Nanobody design against a Bacteroidota ribonuclease P protein

A phenylalanine on a loop just beyond a short, valine-rich strand is the landmark of this site, with charged residues on the helices and loops around it. The target is the protein component of ribonuclease P from an unclassified Bacteroidota, possibly one domain of it, and the binder is a 113-residue nanobody. All structures and effects on binding described here are computed, not measured.

Target sequence: MLLTFKKLEHLKSRKSINLLITEGNAFVVFPIKTRWIIVSEAQEVSVKCAFSVPKRKFKKAVDRNYIKRIMREAYRLNKENLLTLFNNKDQKLHLLLTFIGDEMLNYKEIESKIILTLQRLIKLNEKNINSNSDTVS

Starting nanobody: DVQLQASGGGSVQAGGSLRLSCVASQNISEMPYMGWYRQVPGSQRERVALIDDVGTRYAGSVEGRFTISRDNAKNSIYLQMNNLKPEDSAVYYCRAYKDGFYWGQGTQVTVSS

The predicted pose of the binder on its target:
Amino acid sequence: MLLTFKKLEHLKSRKSINLLITEGNAFVVFPIKTRWIIVSEAQEVSVKCAFSVPKRKFKKAVDRNYIKRIMREAYRLNKENLLTLFNNKDQKLHLLLTFIGDEMLNYKEIESKIILTLQRLIKLNEKNINSNSDTVS
Amino acid sequence: DVQLQASGGGSVQAGGSLRLSCVASQNISEMPYMGWYRQVPGSQRERVALIDDVGTRYAGSVEGRFTISRDNAKNSIYLQMNNLKPEDSAVYYCRAYKDGFYWGQGTQVTVSS
């Protein structure tokens, strides 16, 4: 099965993450806060994604790592339609998915929110990305 | 800054009903999470009901008896509490998320046996 989340799909640059926080678009499908920005830089993959679980609300590292792991797994299994939207386009997508809740959730609860998040991202971008000759920059 | 004002508490006999209201100072259509919590003295606040983009969810102890609802035109959420029991006695708080979490002031519910 090729449902992977490869190293190239990870958003790791501190500069890129800071840009997302300061200049990116944001919305919330509680408890997931999504920051996103369209970039025109060369990158090997259509979408790069980072995951965050702030320490303030989860003091135990095992709880933070668990939430981050199930967010990552839910993204990995459900990202295909979003990636297809940006496939073979000059415009690329950077994402930051932040858990903003203060209660533990199980995988199924997180997955339902990730699915809605990805559907909203698709809806917000489908007309702009589908523009013909004006995607060259 | 979001201000939340809860009301509708009071005293009622077991088996009775109450309806709590929570009015927000800002547009609740911009709030992706709102909920009702309750607190008995000496305990932590516990979530009773919530409403978000997926729908509504309830604590097991109140499911089937309580209903959370949302009225964007009145900028309010409600908690309809039916078949009240003495163990439902508590201070009830509304909570919302917008750019952070906000709490309303509590409203006391007292259920007599």

Numbering runs sequentially along each chain and follows no antibody scheme. Mutations are always in the binder, and each design is compared with its parent, the best design up to that point.

The landmark is the target's F30. At the start, the binder's Y33 (CDR1), Y97 and F101 (both CDR3) gather around it, while P32 (CDR1) rests on the target's V28. Three salt bridges join binder R47 to target E103, binder D52 to target K113, and binder R95 to target D102.

With D53Y, the predicted hold of the binder on the target loosens sharply. In the parent, this CDR2 aspartate only grazes the target's V28, V29, F30, L116 and R120, and with tyrosine there the binder cannot be placed reliably. Such light contacts explain little, though the ring may be too bulky for the space.

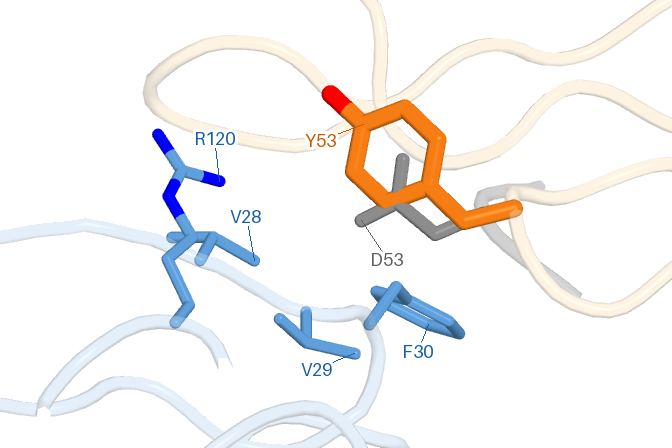
D53Y beside the target's V28, V29, F30 and R120, with the old side chain in gray, the new one in orange and target residues in blue. Only one of the repeated predictions is pictured each time, with dashes for its possible hydrogen bonds; a bond that most other predictions lack is treated as absent in the text.

When V54F+R57D+Y97Q is introduced into the parent, predicted binding is greatly weakened. In the parent's CDR2, V54 lies against the target's K113 and L116, and R57 sits near the like charge of K113, while Y97 covers the target's V28, F30 and I100. Aspartate looks a better partner for a lysine, but glutamine gives up a broad ring on a hydrophobic patch. No dependable complex emerges, and the three effects cannot be separated.

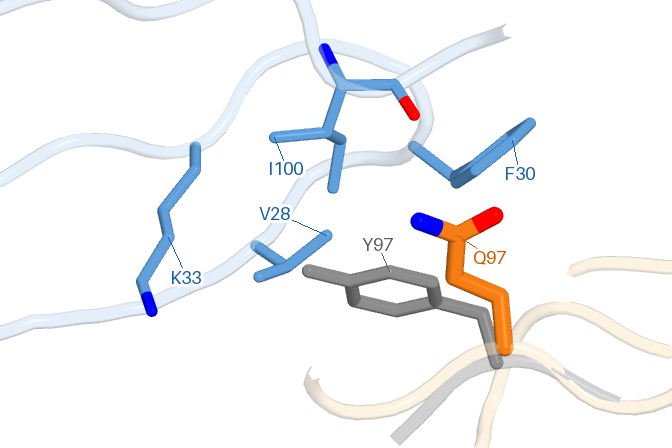
Y97Q laid onto the parent's pose, with the target's V28, F30, K33 and I100.

With D52S+D53A+R95S in place, modelled binding falls steeply. The mutations remove the charges that pair with the target's K113 and D102, along with the lightly engaged D53 side chain, and the binder's position becomes uncertain. Losing two salt bridges at once is a plausible cause, although no mutation is tested alone.

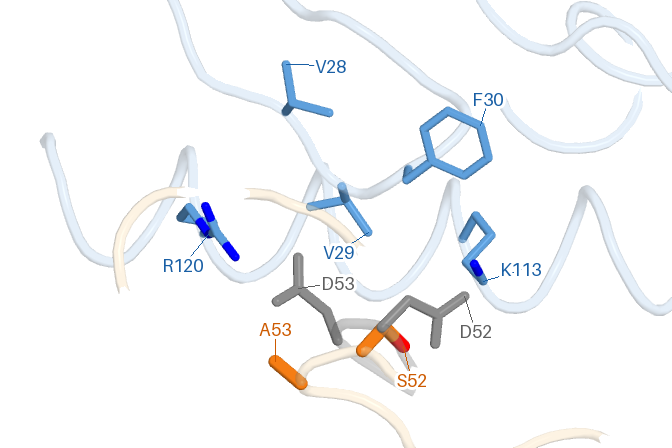
D53A and D52S laid onto the parent's pose, with the target's V28, V29, F30, K113 and R120.

Y97G weakens predicted affinity for the target. Glycine leaves no side chain to cover the target's V28, F30 and I100, and the model no longer settles on a binding mode. This single mutation suggests that the tyrosine helps seat CDR3.

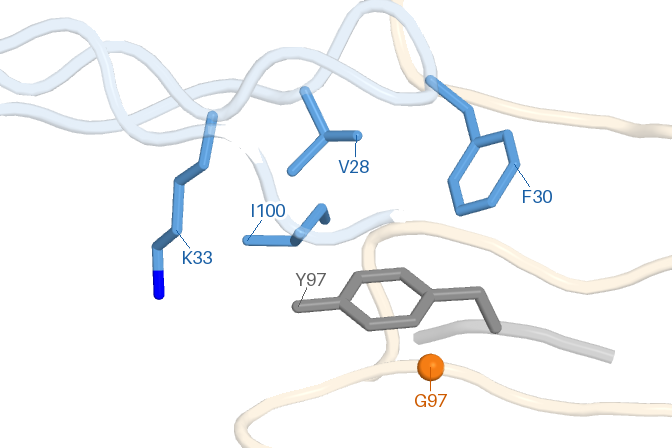
Y97G with the target's V28, F30, K33 and I100.

If the binder is given P32I+V54F+F101V, it is expected to bind the target much worse. The parent uses P32 against the target's V28, V54 against K113 and L116, and F101 against F30. All three replacements are hydrophobic, yet no clear placement survives. Shape probably matters as well as greasiness, though any of the three could be responsible.

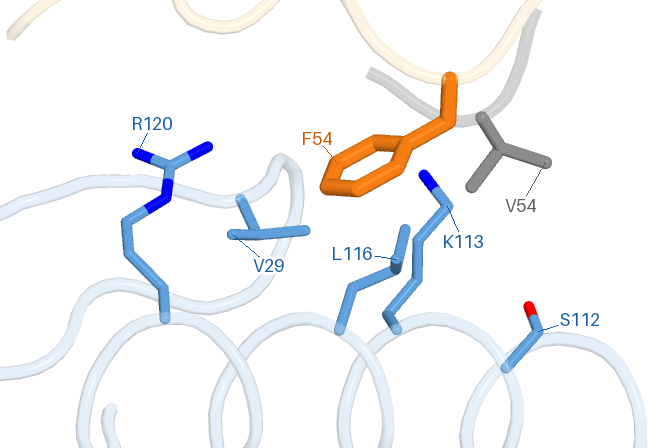
V54F laid onto the parent's pose, with the target's V29, S112, K113, L116 and R120.

With Y97I, the binder's modelled grip slackens greatly. Isoleucine offers hydrophobic carbon to the target's V28, F30 and I100, but it is short and branched where tyrosine is long and flat, and the complex is left ill defined. Together with the glycine and glutamine designs, this points to a need for tyrosine's reach or ring.

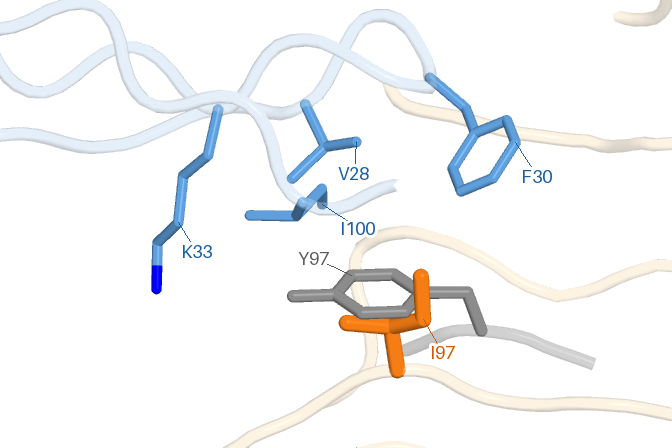
Y97I with the target's V28, F30, K33 and I100.

When Y33F is made in the parent, predicted binding is greatly improved, and this design becomes the parent. The ring still meets the target's F30, but the binder shifts. Its framework R47 and CDR2 L50 now lean on F30 too, and its D52 moves against the target's V28. The salt bridges to the target's E103 and K113 go, as does the contact between binder V54 and K113.

In the new pose, the binder's D53 lies against the target's F27, hydrogen bonds to the backbone of V28 through both its side chain and its backbone, and makes another backbone hydrogen bond to R120. Binder V54 rests on the target's V29 and R120. Only a hydroxyl has been removed, so the likely reading is that a purely nonpolar ring lets the binder settle around F30 and along the strand, a fit worth more than the two salt bridges.

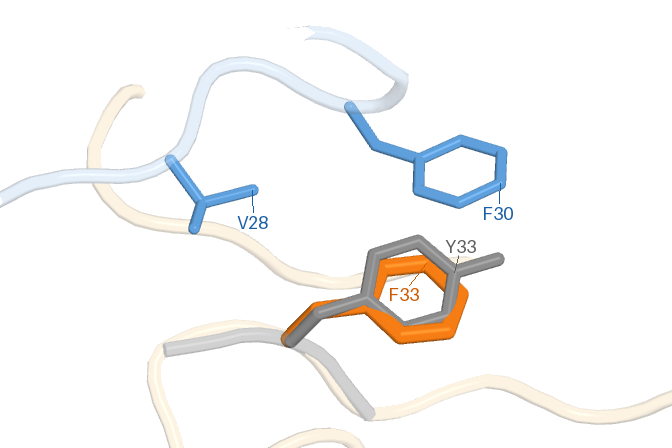
Y33F with the target's V28 and F30, the old binder laid onto the new pose.

With G100R in place, computed binding drops a long way. Neither glycine nor arginine at this CDR3 position makes a lasting contact with the target. Even so, the pose shifts: the salt bridges to the target's E103 and K113 return, while binder R47 and L50 leave F30 and binder D52 leaves V28. Local contacts do not explain the shift, which may reflect an indirect effect on the loop.

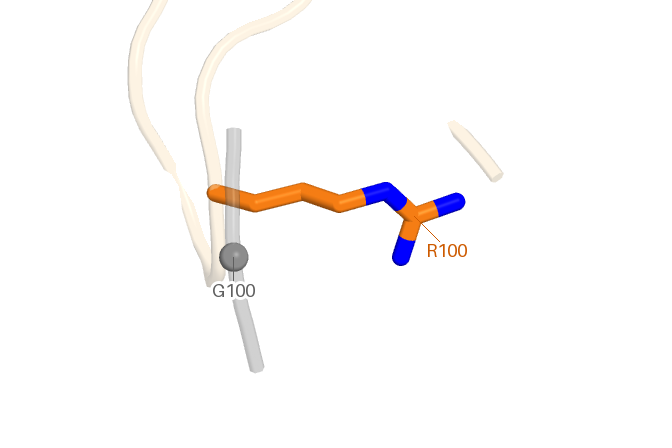
G100R, with no target residue close enough to be drawn.

F33Y+D53R+R57S lowers predicted affinity by a wide margin. It restores the hydroxyl beside the target's F30, puts a long positive side chain in place of the strand-binding aspartate, and removes an arginine that in this parent lies on the target's K113 and hydrogen bonds to the backbone of F30. The binder finds no convincing position. Reversing Y33F probably costs something, and R53 could clash in charge with the target's R120, but the shares are unknown.

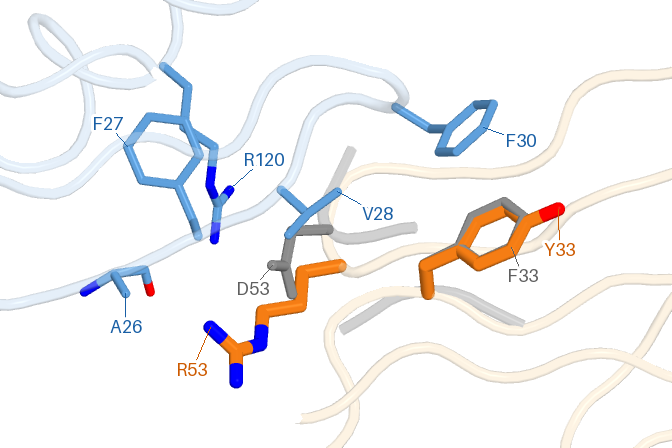
D53R and F33Y laid onto the parent's pose, with the target's A26, F27, V28, F30 and R120.

Given D53G, the binder is expected to bind far more weakly. Glycine could in principle keep the backbone hydrogen bonds to the target's V28 and R120, but it loses the side chain's bond to V28 and adds flexibility, and no stable arrangement is found. Since larger and smaller replacements both fare poorly, aspartate's particular size and hydrogen bonding seem to suit this spot.

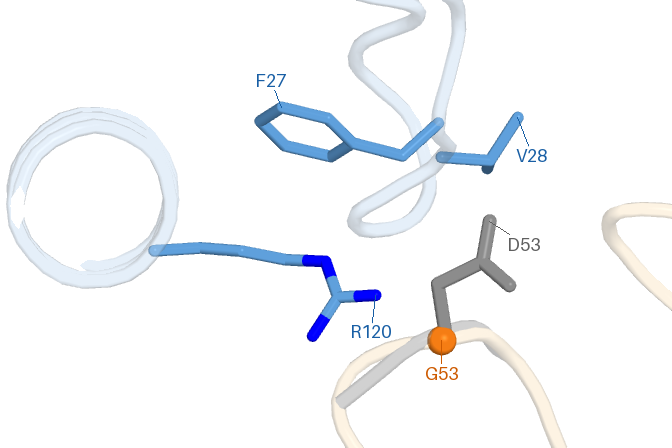
D53G laid onto the parent's pose, with the target's F27, V28 and R120.

With F101N, the predicted hold on the target loosens markedly. The parent's phenylalanine lies against the target's F30 and I100, whereas with asparagine the docking is unresolved. A small polar amide is probably poor cover for these hydrophobic side chains.

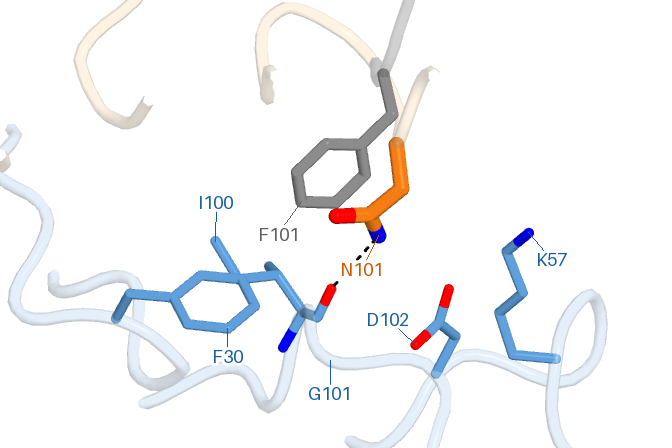
F101N with the target's F30, K57, I100, G101 and D102.

When P32S+F33Y+V54E is introduced, modelled binding is much weakened. Each mutation adds polarity at a nonpolar contact: binder position 32 on the target's V28, position 33 on F30, and position 54 on V29 and R120. Glutamate might have paired with R120, but no trustworthy pose results. Lost hydrophobic contact is a reasonable inference for the set as a whole.

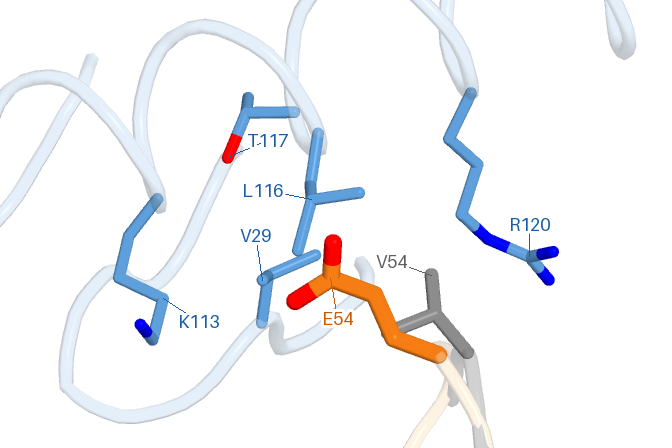
V54E laid onto the parent's pose, with the target's V29, K113, L116, T117 and R120.

With F101L in place, predicted binding rises, and the design takes over as parent. Leucine keeps the contact with the target's F30 and touches the target's G101 instead of I100. Elsewhere, binder R47 and L50 come off F30, and binder R95 is no longer close to the like charge of the target's K57. These mixed changes do not single out a cause, but set against asparagine, the result suggests that position 101 needs a sizeable hydrophobic group that need not be aromatic.

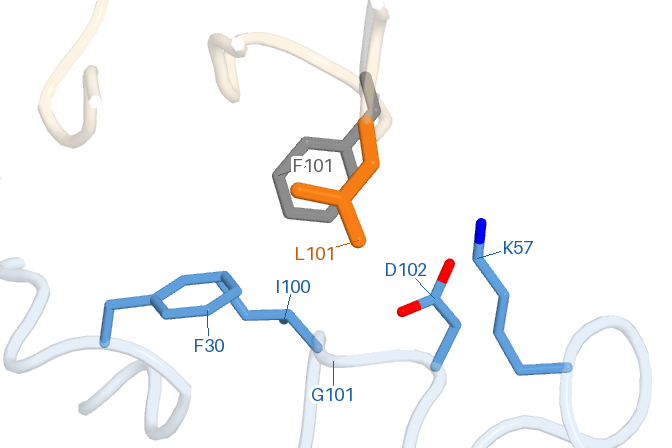
F101L with the target's F30, K57, I100, G101 and D102.

F33Y+V54L+L101F reduces the computed affinity. Binder Y33 and F101 both touch the target's F30, with F101 also reaching the target's G101 and D102, while L54 lies on K113 and L116 instead of V29 and R120. The pose moves back toward the starting one, regaining the salt bridges to the target's E103 and K113 and the contact of binder Y97 with F30. Binder D52 loses its hydrogen bond to the F30 backbone, and binder D53 loses its F27 contact and backbone pairing with V28. Two favorable mutations are undone here, so the effect of V54L itself is unknown.

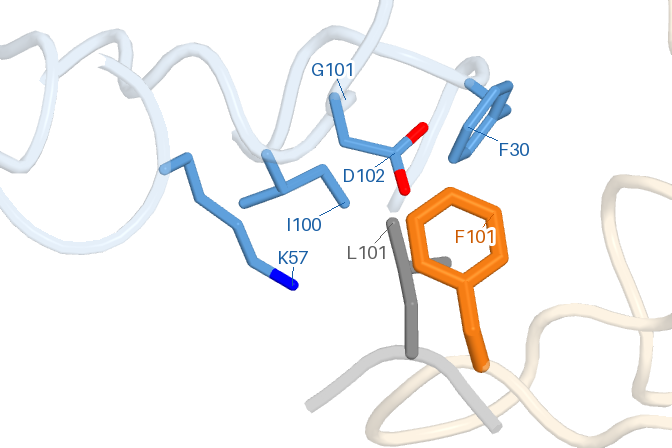
L101F with the target's F30, K57, I100, G101 and D102.

If the binder is given L50W+R57S+G100R, it is predicted to bind better, and all three mutations are kept. W50 just brushes the target's K113, where L50 had no lasting contact. S57 gives up the arginine's hydrogen bond to the F30 backbone and its contact with K113, but also ends the like-charge encounter with that lysine. R100 comes near the target's R56, another like charge. Elsewhere, binder R47 returns to F30, binder Y97 gains a hydrogen bond to the target's K33, and binder R95 again approaches K57.

Relief of repulsion at K113 and the new hydrogen bond may help, but no single mutation can be credited. G100R alone was strongly unfavorable in an earlier parent, so it either depends on its context or is carried by the other two.

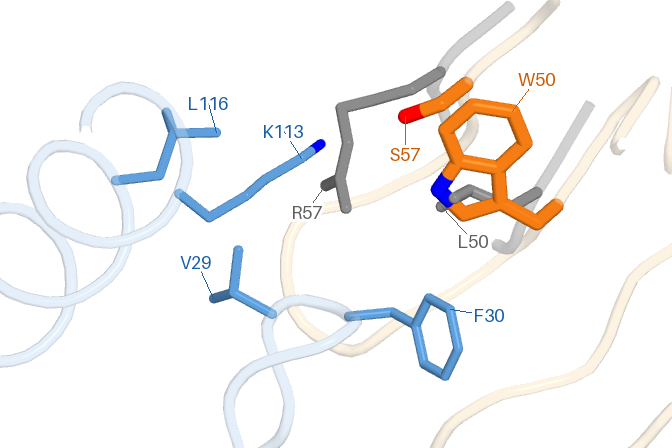
R57S and L50W with the target's V29, F30, K113 and L116.

This design is the best overall. It differs from the start by Y33F+L50W+R57S+G100R+F101L and is predicted to bind far better, with a confidently modelled interface.

Final nanobody: DVQLQASGGGSVQAGGSLRLSCVASQNISEMPFMGWYRQVPGSQRERVAWIDDVGTSYAGSVEGRFTISRDNAKNSIYLQMNNLKPEDSAVYYCRAYKDRLYWGQGTQVTVSS

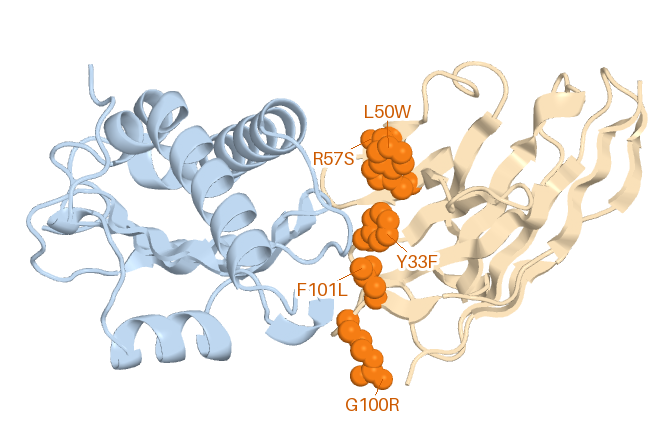
The whole final complex, with the target in pale blue, the binder in pale orange and the side chains that differ from the start as orange spheres.

The predictions favor a binder that surrounds the target's F30 with nonpolar side chains and hydrogen bonds to the backbone leading up to it. At binder position 33, that means phenylalanine over tyrosine, and at 101, leucine over phenylalanine. They favor aspartate at 53 against the strand, and tyrosine at 97 against the target's V28, K33 and I100. The binder's P32, D52, V54 and R95, the last paired with the target's D102, are sensible to keep, although they are only ever changed in combination. The support for W50, S57 and R100 applies only to the three together.

The predictions argue against a small polar residue at binder position 101, shorter side chains at 97, and bulk or glycine at 53. They also argue against chasing salt bridges to the target's E103 and K113, since each design that regains them gives up contact with the strand and is predicted to bind less well than its parent.